# Mutations in a nanobody directed at a helix-turn-helix regulator

A lone tryptophan near the N terminus marks the binding site on the target, a helix-turn-helix transcriptional regulator from Ligilactobacillus saerimneri (the sequence may represent one domain of it). The site is mostly helical and mixes aliphatic side chains with serines and charged residues. The binder is a 124-residue nanobody. Every structure and outcome here is computed, and none comes from a binding experiment.

Target sequence: MNTWDDLLKNQTALTKEEVYIIDSLSSLVVQRIKRGITQAELAKQMGMSQSQLARLENLDYFPEITMLYKYTAGLAAQIENNKKI

Starting nanobody: QVQLVESGGGLVQAGGSLTLSCVASGRTFRKYSMGWFRQAPGKEREFVAAIGAFSGSTNYADSVKGRFTISRDDAKNTVYLQMNSLKPEETAVYYCAATRLTLDASDAELYDYWGQGTQVTVSS

Predicted structure:
Amino acid sequence: MNTWDDLLKNQTALTKEEVYIIDSLSSLVVQRIKRGITQAELAKQMGMSQSQLARLENLDYFPEITMLYKYTAGLAAQIENNKKI
Amino acid sequence: QVQLVESGGGLVQAGGSLTLSCVASGRTFRKYSMGWFRQAPGKEREFVAAIGAFSGSTNYADSVKGRFTISRDDAKNTVYLQMNSLKPEETAVYYCAATRLTLDASDAELYDYWGQGTQVTVSS
């Protein structure tokens, strides 16, 4: 299942686990925005391009749970890096 | 990438009711959380109500709780705002907004797409 169009075509309801994953990602994205951390900064910490992170944040595909851990770690690293000014 | 068109505004007597609609263009409406904001002349745009994607959780400004109801119909790509017991101070342009975040967000900065607005006028 690679796109939301594929999901909607099959008219499959999301499971509670799937909802938890995307809601958790949304909460992390809110934290990034509220802290003033750019997609470029976070993407560098996550080892991906800014465009890859933008597609993730746009939910262009359904994220795996391991992406939550990677996002969380990248966010923590960038928060710590910002304190070194 | 998403266009939002509000409708249902107009003139109504104080204490009256209106239903606003917002139709979204696009095949991925279900992933968007939707919000209603309003702006009276000379004032900042303020949050009214939001409804989360998938979960359907709702959030309301304190000033409208119990009188306004937000709902969505994903089959019609439409979000609604039922406004009851309207007050003259609720006269404003009402804007529909959408965000790719799945939570019911109350902060306007979190919304990526905005409609053109629909005027609501509540006469005394």

Residues are numbered sequentially along each chain, without an antibody numbering scheme. In the starting model, the nanobody's CDR1 meets target D5, L8, W4, N58 and D60, and CDR2 rests against W4, L14 and I22. CDR3 follows the target's helical stretch from I22 to K34 and also reaches N58. Each mutant is made from the current lead, initially the starting nanobody, and is compared with it.

## 1. F54H/L101E/E109K

F54H/L101E/E109K is predicted to destabilize the complex. In the current lead, F54 of CDR2 lies against target W4, L14 and I22. In CDR3, L101 covers target S26, V29 and V30, and E109 forms a salt bridge with target K34. The mutant cannot be placed reliably. Each mutation is a plausible cause, since two bring polar groups to largely hydrophobic surfaces and the third puts like charges together.

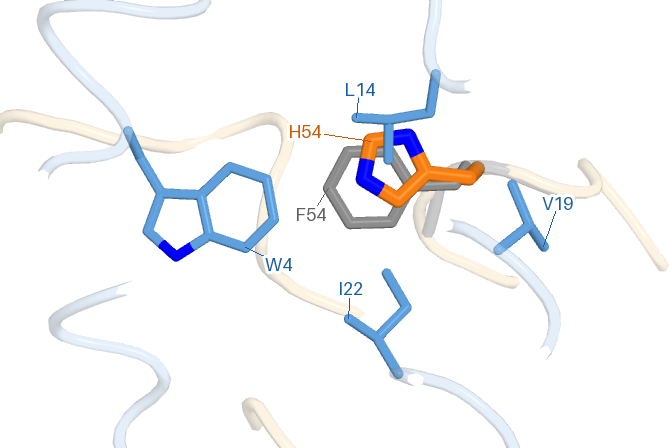
F54H, laid onto the earlier design's pose, is shown with the old side chain in gray, the new one in orange and target W4, L14, V19 and I22 in blue. In every panel, a dashed line is a polar contact in that particular model; a bond that most other predictions lack is treated as absent in the text.

## 2. L103I

L103I is predicted to boost binding and joins the current lead. This CDR3 position touches target D23, S26 and S27 with either side chain, while nanobody F54 gains a contact with target V19. Isoleucine branches closer to the backbone and may seat the loop differently, although the unchanged local contacts offer no clear explanation.

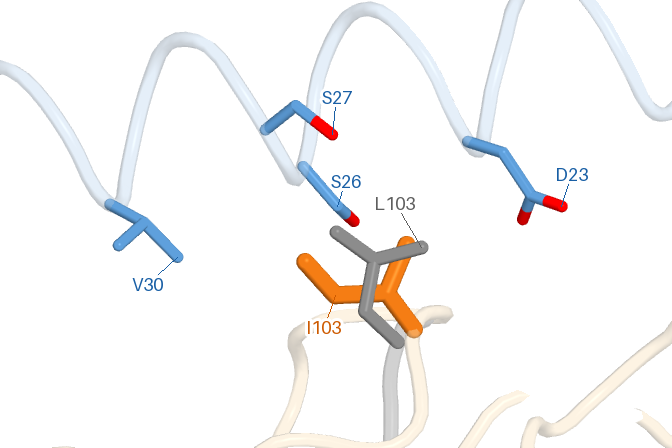
L103I is shown with target D23, S26, S27 and V30.

## 3. T102V

T102V is predicted to destabilize the complex severely. T102 of CDR3 rests on target I22 and hydrogen-bonds to that residue's backbone, to D23 and to S26, which also bonds to the threonine's backbone. The mutant has no dependable binding mode. Valine has nearly the same shape as threonine but carries a methyl in place of the hydroxyl, so the loss points to the side-chain hydrogen bonds.

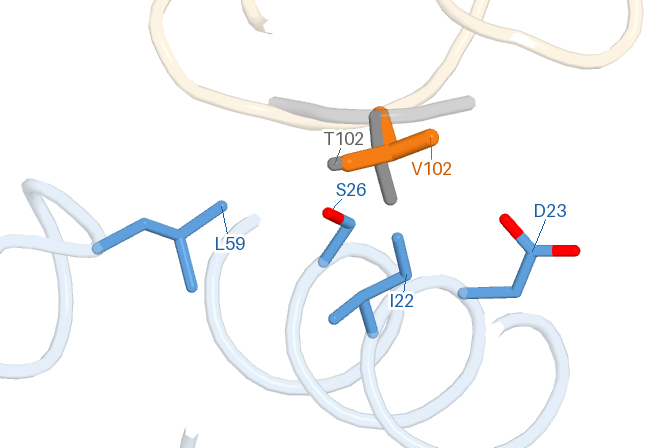
T102V is shown with target I22, D23, S26 and L59.

## 4. A53S/I103L/D104P

Together, A53S/I103L/D104P are predicted to stabilize the complex, and all three are carried forward. Position 53 in CDR2 and position 104 in CDR3 make no persistent target contact before or after, and the restored L103 still touches target D23, S26 and S27.

In CDR1, T28 gains target L8 and R30 gains target Q11, while K31 loses target W4. Nanobody T102 also gives up its side-chain hydrogen bond to S26. Proline may stiffen CDR3 in a useful shape, but no mutation can be credited individually.

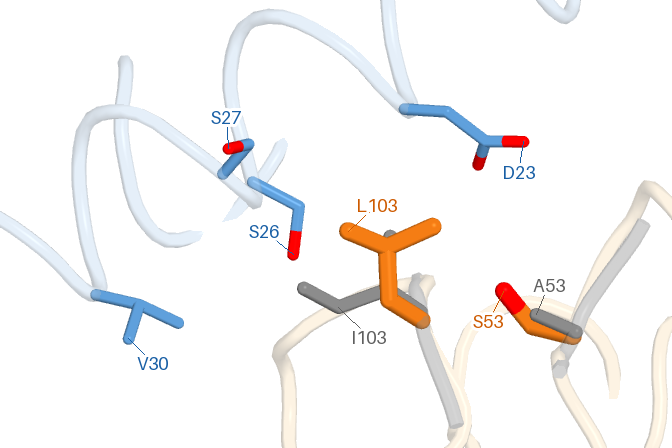
I103L and A53S are shown with target D23, S26, S27 and V30.

## 5. R30S

R30S is predicted to diminish binding, so arginine stays. R30 of CDR1 extends along target L8 and Q11 and hydrogen-bonds to the backbone of T12, whereas serine only grazes L8. Nanobody K31 regains target W4, but F54 loses a contact it makes with L8 in the current lead. Serine is probably too short to supply either the nonpolar stem or the distant hydrogen bond of arginine.

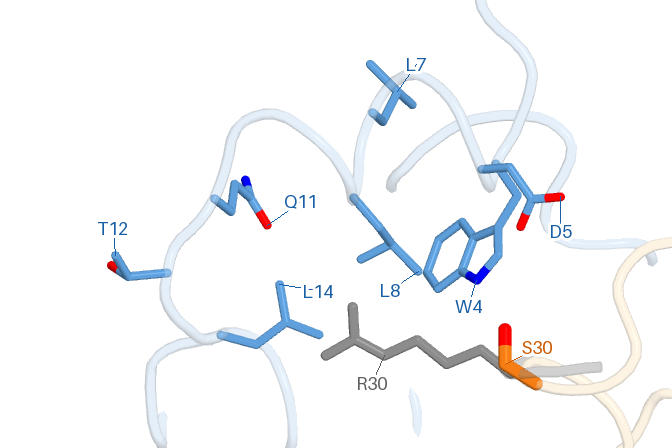
R30S is shown with target W4, D5, L7, L8, Q11, T12 and L14.

## 6. R30V/L103Y

With R30V/L103Y, predicted binding is greatly diminished, and the model settles on no reliable arrangement. Valine cannot reproduce the reach of R30 toward target Q11 and T12. In CDR3, tyrosine brings a large ring to where leucine meets target D23, S26 and S27. Since R30S still yields a defined complex, crowding at position 103 is a reasonable suspicion, though neither mutation is isolated.

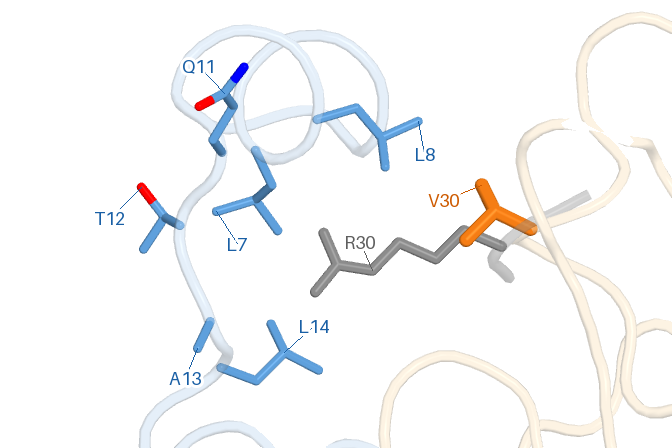
R30V is shown with target L7, L8, Q11, T12, A13 and L14.

## 7. S55N

S55N is predicted to destabilize the complex strongly. S55, next to F54 in CDR2, makes only glancing contact with target V19 and D23, yet the asparagine mutant cannot be positioned with confidence. Such light contacts do not account for the size of the effect. The serine may occupy a gap too narrow for an amide, or help the loop hold its shape.

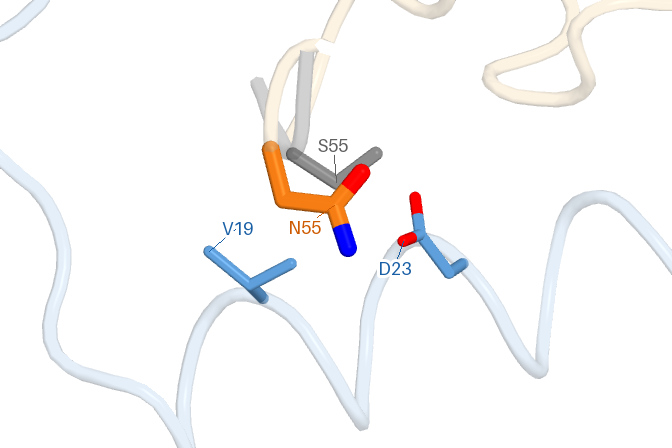
S55N, laid onto the earlier design's pose, is shown with target V19 and D23.

## 8. F54Y/T102Y

The pair F54Y/T102Y is predicted to diminish binding sharply and leaves the docking uncertain. Nanobody F54 sits among target W4, L8, L14 and I22, a hydrophobic patch where an added hydroxyl may lack a partner. At position 102, tyrosine retains a hydroxyl but carries it on a long aromatic side chain, probably well past the target I22 backbone and D23 that threonine engages.

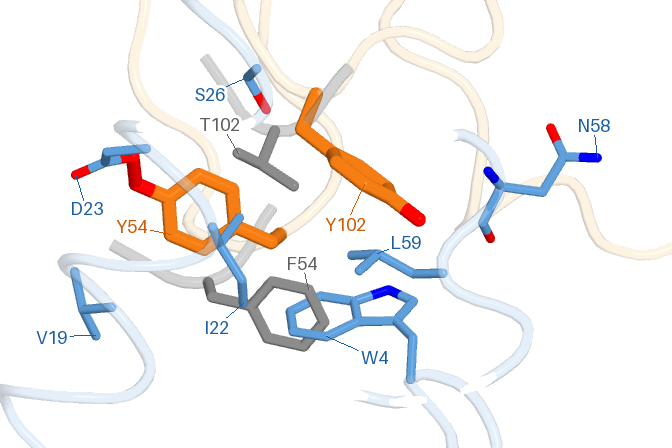
F54Y and T102Y are shown with target W4, V19, I22, D23, S26, N58 and L59.

## 9. F54I/S55R

F54I/S55R is predicted to destabilize the complex heavily, with no trustworthy placement of the nanobody. Isoleucine remains hydrophobic but lacks the flat ring that spans target W4, L8, L14 and I22. Arginine could in principle pair with target D23, but it is far larger than the serine it replaces. Either CDR2 mutation could be responsible.

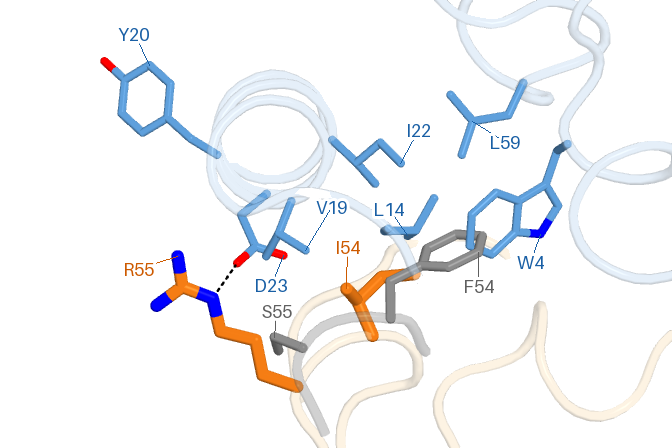
F54I and S55R are shown with target W4, L14, V19, Y20, I22, D23 and L59.

## 10. T28R/F54L

For T28R/F54L, the prediction is again greatly diminished binding and an unresolved interface. T28 of CDR1 touches target L8, and arginine introduces length and charge beside that leucine. At position 54, leucine offers less surface than phenylalanine to the patch around target W4. Both mutations affect residues that contact L8, and their effects cannot be separated.

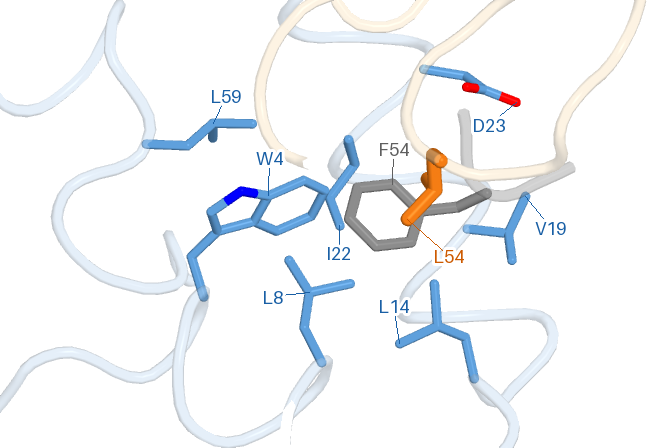
F54L is shown with target W4, L8, L14, V19, I22, D23 and L59.

## 11. F54Y/R100K

F54Y/R100K is predicted to diminish binding and is not kept. Y54 preserves the contacts with target W4, L8, L14 and I22, and K100 in CDR3 touches and hydrogen-bonds to target N58, as arginine does. Nanobody T102 even recovers its side-chain bond to S26, so the contacts do not explain the decline. Tyrosine can evidently occupy position 54 in a defined complex, which suggests that T102Y is the more disruptive mutation in mutant 8.

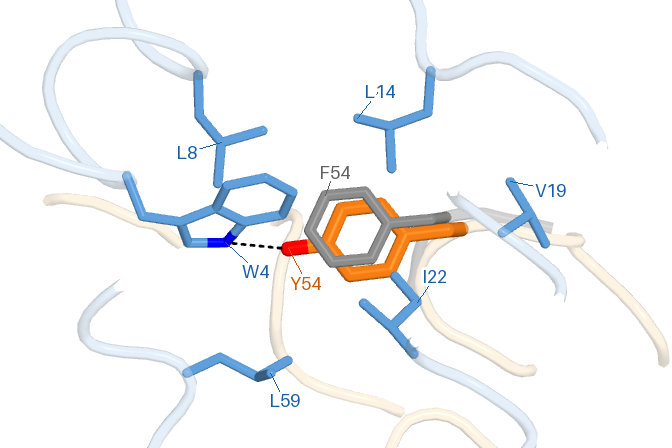
F54Y is shown with target W4, L8, L14, V19, I22 and L59.

## 12. R30I

R30I is predicted to destabilize the complex. Isoleucine maintains the contact with target L8 but loses Q11 and the hydrogen bond to the T12 backbone. As with R30S, nanobody F54 also loses L8. Hydrophobic bulk thus appears insufficient at this CDR1 position, where arginine's length and polar tip probably both help in the current lead.

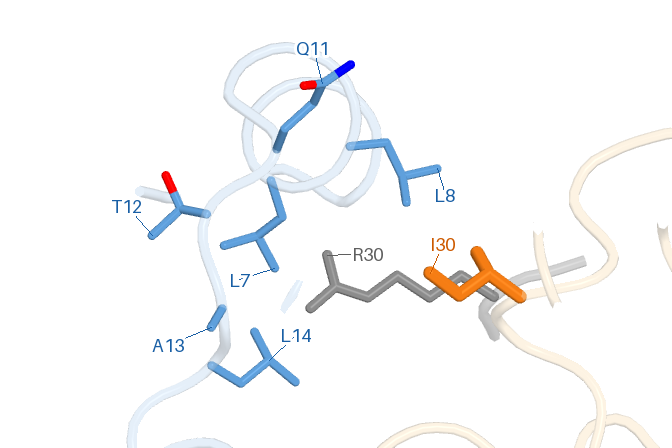
R30I is shown with target L7, L8, Q11, T12, A13 and L14.

## 13. T28V/F54V/D107L

A large predicted destabilization of the complex follows T28V/F54V/D107L, and no binding mode emerges clearly. Valine at position 28 is a modest change beside target L8, but at position 54 it probably leaves much of the W4 patch uncovered. D107L removes a CDR3 salt bridge to target K34. The latter two are the likelier causes on chemical grounds, though neither is tested alone.

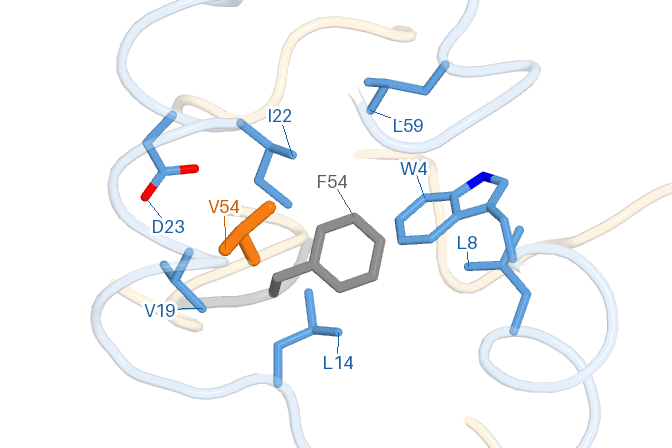
F54V, laid onto the earlier design's pose, is shown with target W4, L8, L14, V19, I22, D23 and L59.

## 14. S55M

S55M is predicted to diminish binding drastically, leaving the nanobody without a well-defined position. Methionine is flexible and nonpolar, and might seem a match for target V19, which serine only brushes along with D23. However, asparagine and methionine each fare badly alone, as does arginine in combination. Their common feature is greater size, which supports the inference that this CDR2 position has little room.

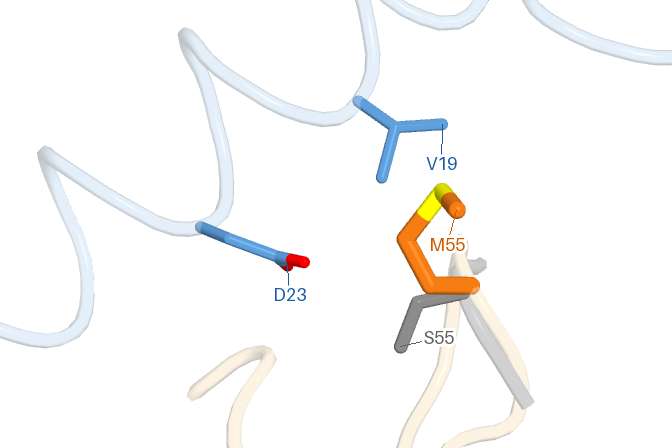
S55M, laid onto the earlier design's pose, is shown with target V19 and D23.

## 15. A105V

A105V is predicted to stabilize the complex, and the mutant becomes the current lead. A105 in CDR3 has no lasting contact with the target, whereas valine just reaches target V30. Nanobody T102 also regains its side-chain hydrogen bond to S26. The new contact is light, so the benefit may come partly from better seating of the loop along the helix.

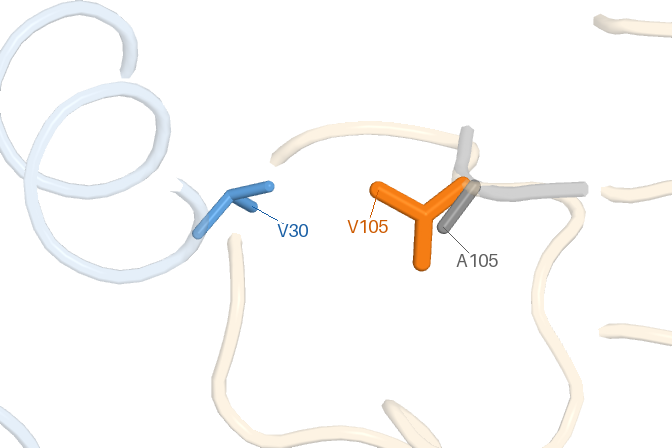
A105V is shown with target V30.

## 16. R100I/L103I

In combination, R100I/L103I are predicted to boost binding, and both are retained. In the current lead, R100 of CDR3 only skims target E57, N58 and L59, while isoleucine settles against N58. Position 103 keeps its contacts with target D23, S26 and S27.

The gain comes even though nanobody R30 loses target Q11 and E109 loses its salt bridge to K34. A compact side chain may serve position 100 better than a loosely engaged arginine. However, L103I is favorable alone in mutant 2, so the contribution of R100I remains uncertain.

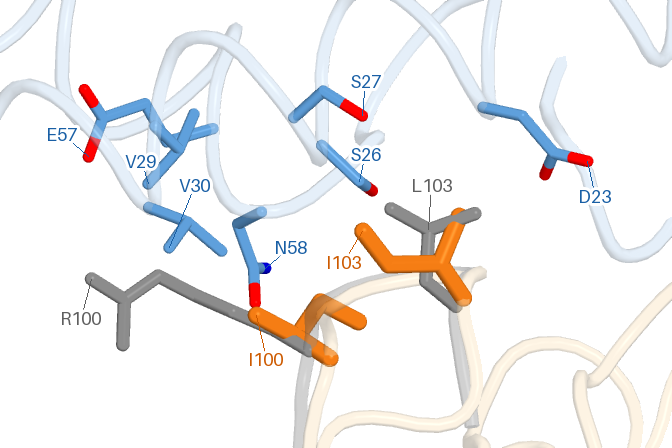
L103I and R100I are shown with target D23, S26, S27, V29, V30, E57 and N58.

## 17. L110G

L110G is predicted to diminish binding and is set aside. L110 of CDR3 covers target V30 and I33, where glycine makes no sustained contact. Nanobody L101 loses V30 too, and a new salt bridge between nanobody K31 and target D5 does not compensate. The two leucines probably form a shared hydrophobic surface, and glycine may also loosen the loop.

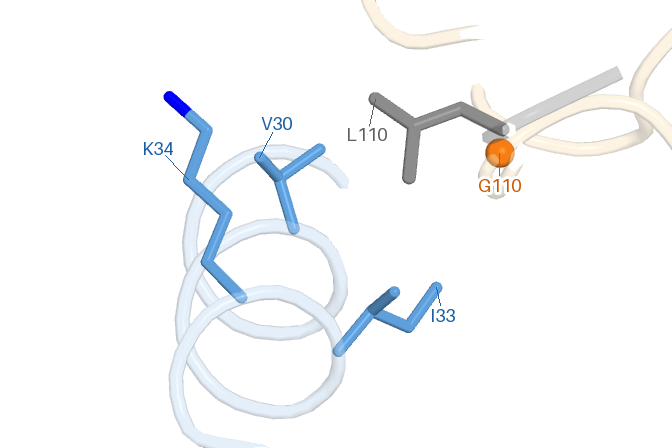
L110G is shown with target V30, I33 and K34.

## 18. T102H

T102H is predicted to destabilize the complex profoundly, and the mutant has no reliable docking geometry. Histidine can form hydrogen bonds, but its ring is unlikely to fit where threonine engages target D23, S26 and the I22 backbone. Taken with the valine and tyrosine mutants, this suggests that the CDR3 position needs both small size and a hydroxyl close to the backbone.

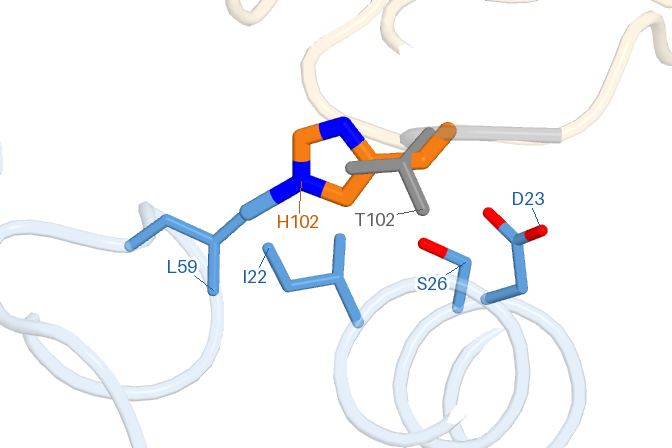
T102H is shown with target I22, D23, S26 and L59.

## Final design and the preferences of the site

The best design is mutant 16, which differs from the start by A53S/R100I/L103I/D104P/A105V. It is predicted to bind far better than the starting nanobody, and its interface is modelled with confidence.

Final nanobody: QVQLVESGGGLVQAGGSLTLSCVASGRTFRKYSMGWFRQAPGKEREFVAAIGSFSGSTNYADSVKGRFTISRDDAKNTVYLQMNSLKPEETAVYYCAATILTIPVSDAELYDYWGQGTQVTVSS

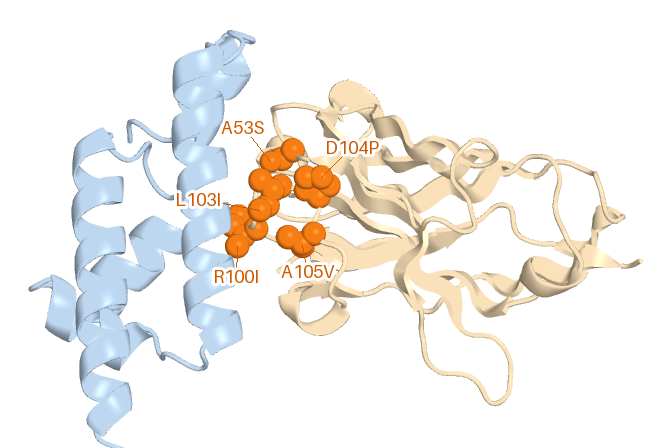
The whole final complex is shown with the target in pale blue, the nanobody in pale orange and the side chains that differ from the start as orange spheres.

The predictions favor threonine at nanobody position 102, hydrogen-bonded to target D23, S26 and the I22 backbone. Around it they favor aliphatic CDR3 side chains: L101 and L110 over the V29, V30 and I33 surface, I103 against D23, S26 and S27, and valine at 105 near V30. I100 against target N58, along with S53 and P104, has support only in combination. D107 retains a salt bridge to target K34, whereas that of E109 appears dispensable.

On the other side of the interface, the predictions favor phenylalanine at position 54 against target W4, L8, L14 and I22, although every replacement there comes with other mutations. They also favor a small serine at 55 and arginine at 30. In the final model, R30 and T28 touch target L8, and K31 hydrogen-bonds to the backbone of target N58. The changes to avoid are enlarging position 55 or 102, removing the T102 hydroxyl, shortening R30 and stripping away the hydrophobic side chain at 110.